# Designing a minibinder against a Fulvivirga DinB family protein

The target, a DinB family protein from Fulvivirga (possibly one domain of it): MNQKELINKLKQDNTTLVKFARNLKTLSIEDMQAKENEDWSITDCIEHMNISMEVYLNQILPRLATDLKPKNGPYKPGWLAAYFAKGMEPTDEGKIKHKMKTFKKLDPKQVSRNVNELERFIQNIETTIEITERIKEKNLKSFKVKTALGSWLKFYLGDALWFYTAHNLRHMLQIQNMLKNTVL

The starting minibinder: NEEDDFLITVALELIRKYRKMFKENGMSEEARELLETIKSLLRDIFRDEELAVRLFKRGDSDSREFLIEISESNPDFGSGFLKAIKKALKQ

Structure prediction before any mutation:
Amino acid sequence: MNQKELINKLKQDNTTLVKFARNLKTLSIEDMQAKENEDWSITDCIEHMNISMEVYLNQILPRLATDLKPKNGPYKPGWLAAYFAKGMEPTDEGKIKHKMKTFKKLDPKQVSRNVNELERFIQNIETTIEITERIKEKNLKSFKVKTALGSWLKFYLGDALWFYTAHNLRHMLQIQNMLKNTVL
Amino acid sequence: NEEDDFLITVALELIRKYRKMFKENGMSEEARELLETIKSLLRDIFRDEELAVRLFKRGDSDSREFLIEISESNPDFGSGFLKAIKKALKQ
């Protein structure tokens, strides 16, 4: 996957995510907070995604004005980042490959919750779309950021955007499955 | 806990991929990057003696050999691991 393909994928996936999030505004507070034999409500899933995204955005946003480098040759995602991103994305069958429990620092029940979880999520995705547009002709290896998995794993800018977008797609599928099960 | 199980699983998978990559292509740029990532993860795991012992015990013989070799080559994080493994295997 080259840089043009990655940028297009990020734009498409984050457009899907923001549209999905806006549609969730039609749900009642009761439906958003219901657990229905799940550990997490829809609101909990959204807040987990916010906490995870903000690990990346808090590192990326301050560096966009000063650390973006001109494009220098072809970009190819790191194979390690591809390994983690592909493992995080839903399968072609729309399933989650591996059930994973959240690290305590990313658990919405272990971290202070802000109100307006859904509005924060929409803003974070809109910010991601703006970043994607701003960097589309820049060096996607301009700098590395720590991942939400820990400082032992760091990705270049483009790879980090791919990885956390993949994480959000995984949780979008989780929420969609929760909504399907409540209808029957 | 499940965080610990995830770190062990990932460490063993990365070790297996590194060994395959090195066997097929030697110390390529990709192999070197993966090795440095493995070292960083092991540095975190080895701060917890119990977790380090669990990682070693869960590995196959190839992974255990790698863990010993990398620890001997990197005493800053590896010497404590080797001491912990010797203690655990005597019990």

Every structure and binding effect described here is a computed prediction, and none has been measured.

## The two binding helices

Q: What does E2A+E3Q+F81Y do to the starting design, our first template? Binder E2 forms a salt bridge with target K101, E3 lies against target F103 and hydrogen-bonds to the K104 backbone, and F81 has no lasting target contact.

A: The variant is predicted to be harmless, with no real gain, so the template stays. None of the three new residues holds a steady contact, which suggests that these glutamates contribute little in the starting design.

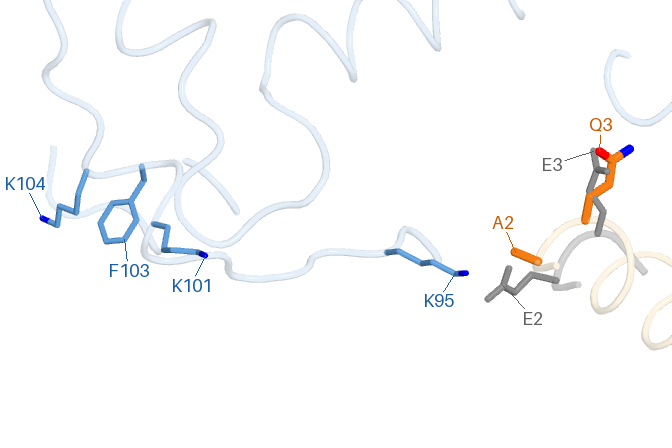
E3Q and E2A near target K101, F103 and K104, with old side chains gray, new ones orange and target residues blue. Dashes in these pictures mark polar contacts in a single prediction; some don't hold up in repeat predictions, and the text doesn't count them.

Q: What about E13R+K17A+L34Y? Binder E13 hydrogen-bonds to target Y83, K17 rests on target W79 and Y83, and L34 also meets W79.

A: The modelled interaction gets much weaker, and the binder cannot be placed reliably. Disturbing three contacts with one aromatic patch may be too much, though no single substitution can be blamed.

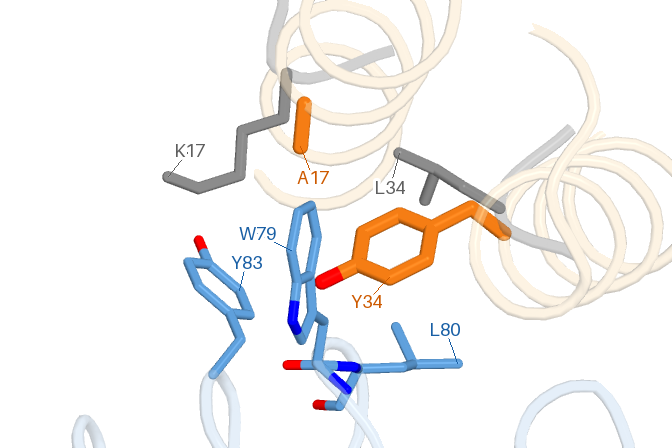
L34Y and K17A beside target W79, L80 and Y83.

Q: How does V10T+S40D fare? Binder V10 touches target F84 from helix 1, and S40 touches target W152 from helix 2.

A: This is a better predicted binder and becomes the template. Both T10 and D40 lie against W152. Threonine keeps valine's branched shape, and aspartate brings negative charge near target K154. Either could help, but their effects are not separated.

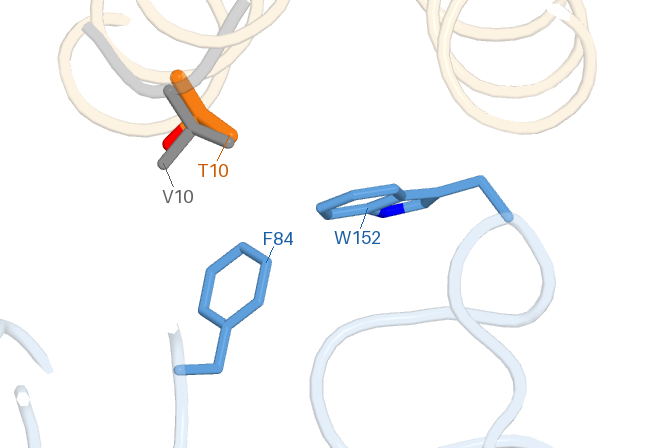
V10T with target F84 and W152.

Q: What follows from F6R+E30S+L34M? Binder F6 nestles among target M100, F103 and L149, L34 contacts target W79, and E30 has no stable partner in this template.

A: The combination is expected to hurt badly and yields no dependable binding position. Charged arginine in a greasy pocket is a plausible cause, but the other substitutions may contribute.

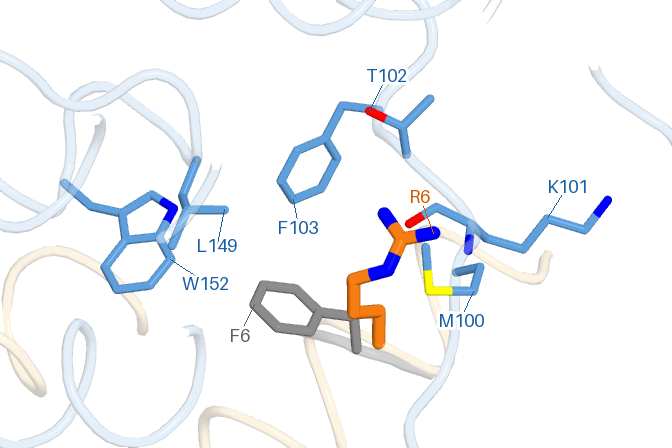
F6R among target M100, F103, L149 and W152.

## Helix 2 beside the target's Y156 and W79

Q: Does E33R matter? Binder E33 makes no persistent contact with the target.

A: Predicted binding hardly changes, and the template is kept. R33 hydrogen-bonds to the target's K154 backbone and lies against Y156. Binder L14 and E30 gain contacts with target W79, while K17 loses target Y83. New contacts evidently need not add up to a benefit.

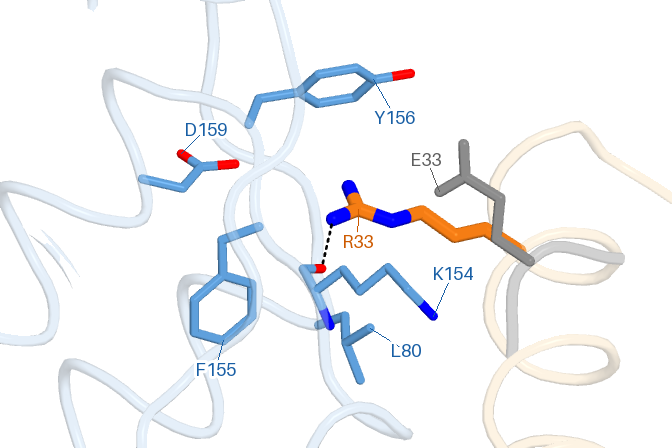
E33R near target K154, F155 and Y156.

Q: And E30D, which shortens an acidic binder residue that has no steady partner in the template?

A: It is predicted to be helpful and is carried forward. D30 settles against target W79, and binder L34 gains target L80. The charge is unchanged, so the shorter, less flexible side chain probably fits better beside the tryptophan.

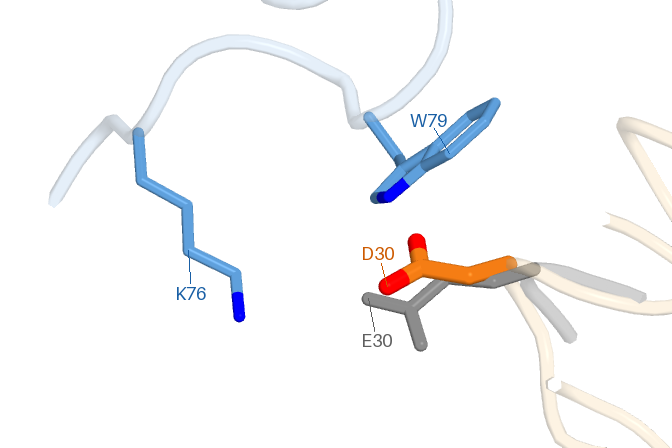
E30D with target K76 and W79.

## The hydrophobic center

Q: What happens with F6R+E13L+L41I? Binder F6 sits among target M100, F103 and L149, E13 hydrogen-bonds to target Y83, and L41 leans on target W152.

A: The result is a far poorer predicted binder with no trustworthy placement. Both variants containing F6R behave this way, consistent with a need for a hydrophobic residue there, although neither tests it alone.

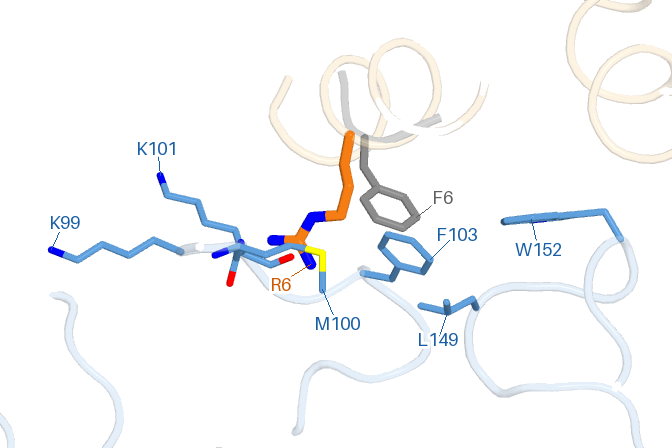
F6R near target M100, F103 and L149, with the variant laid onto the earlier design's pose.

Q: What of L14W+L41A? Binder L14 only grazes target L80, Y83 and W152, while L41 sits against W152.

A: The pair is predicted to be very harmful. W14 reaches target L80, F84, W152 and L153, but A41 scarcely meets W152. Binder F6 and D44 gain that tryptophan and E2 bridges to target K101, yet T37 and D40 lose their hold on W152. Added bulk at 14 and lost bulk at 41 may unseat helix 2.

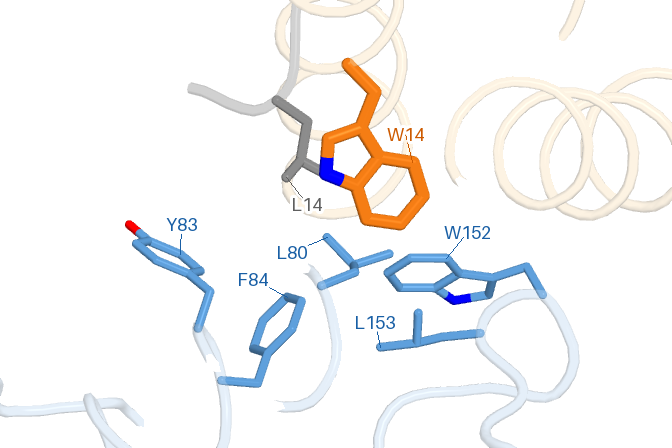
L14W among target L80, Y83, F84, W152 and L153.

## The rim of the interface

Q: Where does E2A+L7M+E33R lead? Binder E2 touches target K101, L7 brushes target W152, and E33 lightly meets target L80, K144 and Y156.

A: The modelled interaction gets stronger, and this variant becomes the template. A2 still touches K101, and M7 has no steady contact. R33 again reaches the target's K154 backbone and Y156, despite the nearby positive K144. Binder E3 gains a salt bridge with target K105, F6 gains W152 and L14 gains W79, while L34 loses L80. E33R alone was neutral on an earlier template, so the benefit may depend on the combination or on D30.

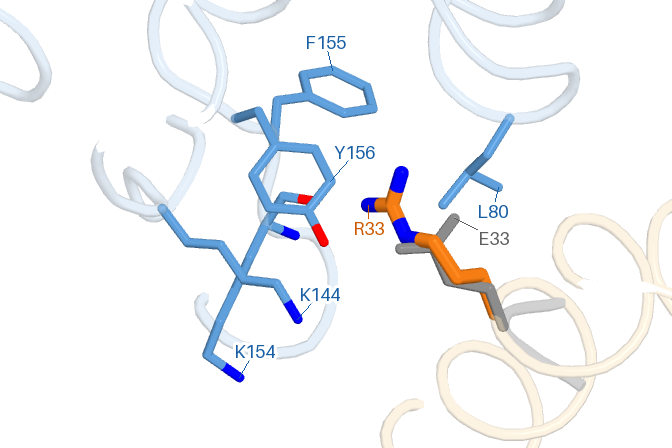
E33R with target K144, K154 and Y156.

Q: What is the effect of D40M? Binder D40 now lies against target W152 and forms a salt bridge with target K154.

A: It is expected to hurt severely, leaving no credible bound arrangement. Methionine cannot pair with the lysine, and its extra length may crowd the site. Hydrophobicity alone does not seem to suit this position.

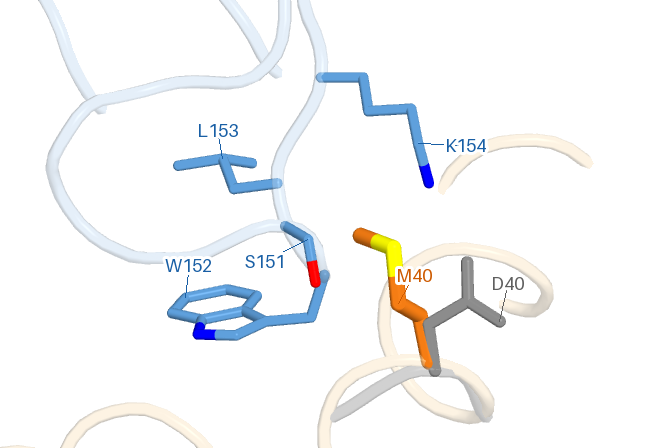
D40M near target W152 and K154, with the variant laid onto the earlier design's pose.

Q: How about E3A+D30A+L34F? Binder E3 contacts target F103 and K105. D30 touches target W79 and hydrogen-bonds to its backbone, and L34 touches the same residue.

A: Predicted binding falls sharply, and the binder's position becomes uncertain. The alanines remove polar anchors at two separate sites, and phenylalanine may crowd W79. Their shares of the loss are unknown.

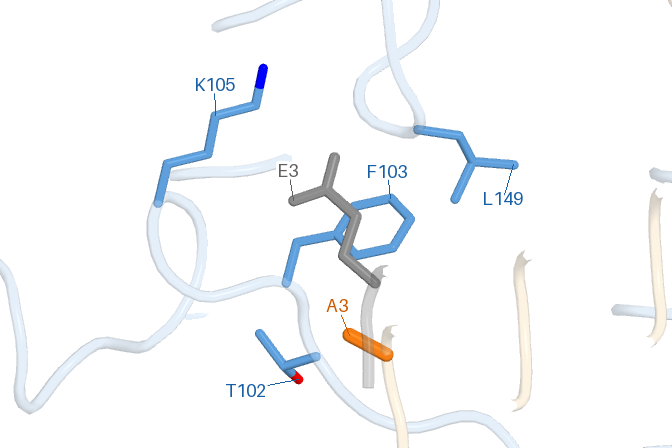
E3A near target F103, K105 and L149.

Q: What does A2Q+E3A do? Binder A2 touches target K101, and E3 rests on target F103 while pairing with K105.

A: This is a much poorer predicted binder. Q2 and A3 still touch K101 and F103, but the salt bridge is gone. Binder F6 loses target W152, L14 loses W79, and D30 loses its backbone hydrogen bond, suggesting that the change spreads across the interface.

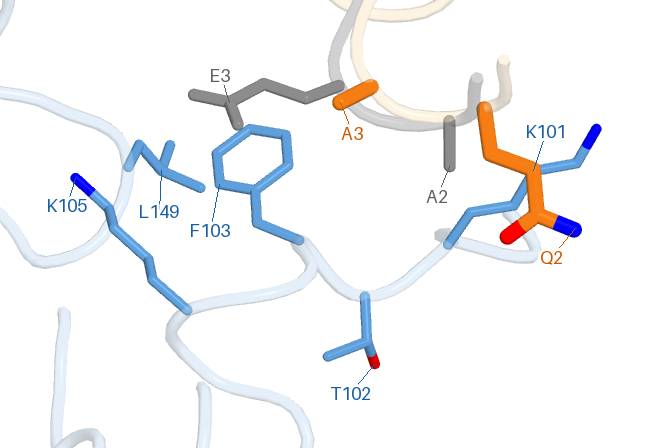
E3A and A2Q with target K101, F103 and K105.

Q: And E3M+D40N? Binder E3 and D40 pair with target K105 and K154, and lie against target F103 and W152, respectively.

A: The modelled interaction gets far weaker. N40 stays on W152 and M3 skims F103, but both salt bridges vanish. Binder F6 again loses W152, D30 loses its hydrogen bond, and R33 moves away from target K144. Lost charge pairing is the likely cause.

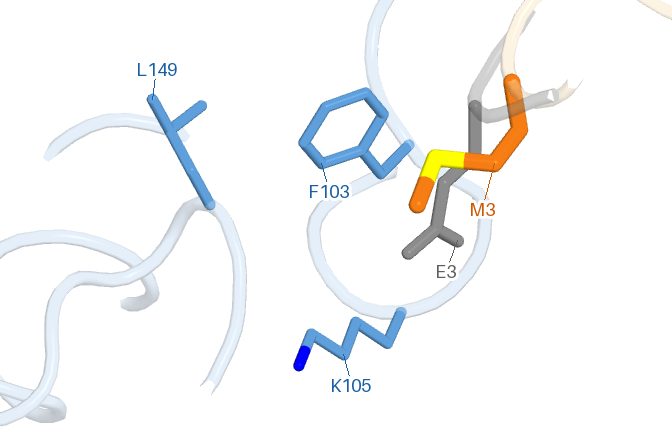
E3M beside target F103, K105 and L149.

Q: What comes of R33K+D44V? Binder R33 engages the target's K154 backbone and Y156 near K144, while D44 just reaches target S151 and W152.

A: The variant is predicted to be harmful, and the template stands. V44 contacts W152, but K33 loses arginine's contacts and sits near another positive residue, target K141. Binder L14 loses target W79, Y83 and F84. Lysine may be unable to replace arginine's flat, hydrogen-bonding tip, though D44V could share the blame.

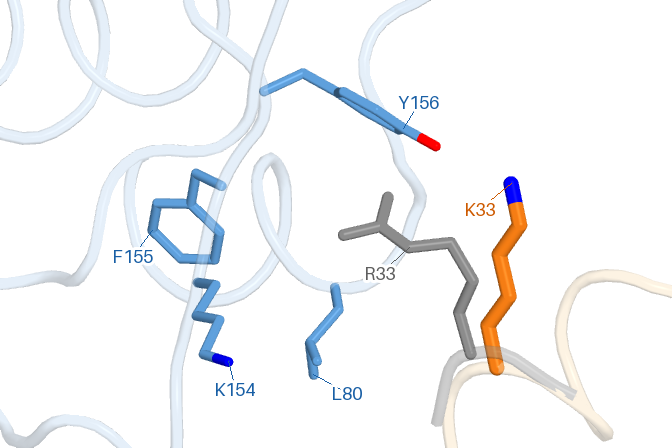
R33K near target K154, F155 and Y156.

Q: What does E3F do on its own? Binder E3 touches target F103 and forms the salt bridge with K105.

A: It is expected to hurt greatly. F3 keeps F103 but cannot form the bridge, and binder F6, T10 and L14 lose target W152, F84 and W79, respectively. The glutamate probably helps seat helix 1 in this template. That would fit the earlier tolerance of E3Q, when no bridge to K105 was present.

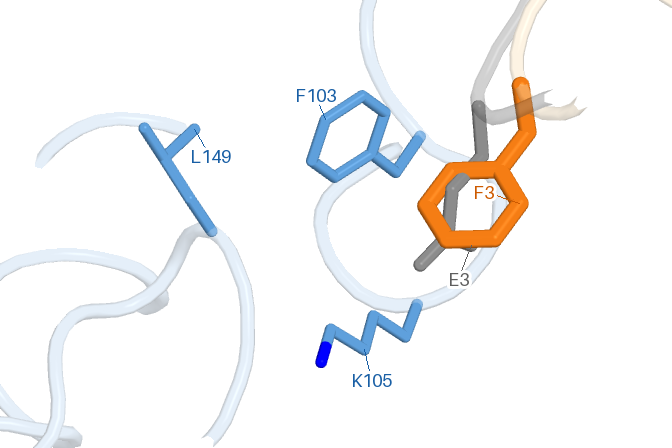
E3F beside target F103, K105 and L149.

## The interface as a whole

The best design carries E2A+L7M+V10T+E30D+E33R+S40D and is a far better predicted binder than the start, with a confidently modelled interface.

Its sequence: NAEDDFMITTALELIRKYRKMFKENGMSEDARRLLETIKDLLRDIFRDEELAVRLFKRGDSDSREFLIEISESNPDFGSGFLKAIKKALKQ

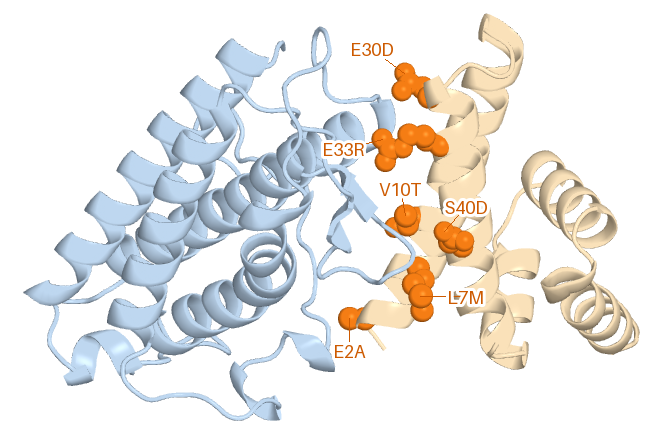
The final complex, with the target pale blue, the binder pale orange and side chains that differ from the start as orange spheres.

The predictions favor a snug, largely hydrophobic center. Binder F6 fits among target M100, F103, L149 and W152. Binder T10, T37 and L41 surround W152, while L14, K17, M21 and L34 cover target W79, with L14 also reaching Y83 and F84.

Around that center they favor acidic residues at binder positions 3 and 40, facing target K105 and K154, and a short aspartate at 30 beside W79. Arginine at 33 suits the target's K154 backbone and Y156, though it brought no gain alone.

The clearest changes to avoid are hydrophobic replacements for E3 or D40 in this design. On the less certain evidence of combined substitutions, the predictions also disfavor arginine at 6, lysine at 33, bulky aromatics at 14 or 34, and alanine at 41.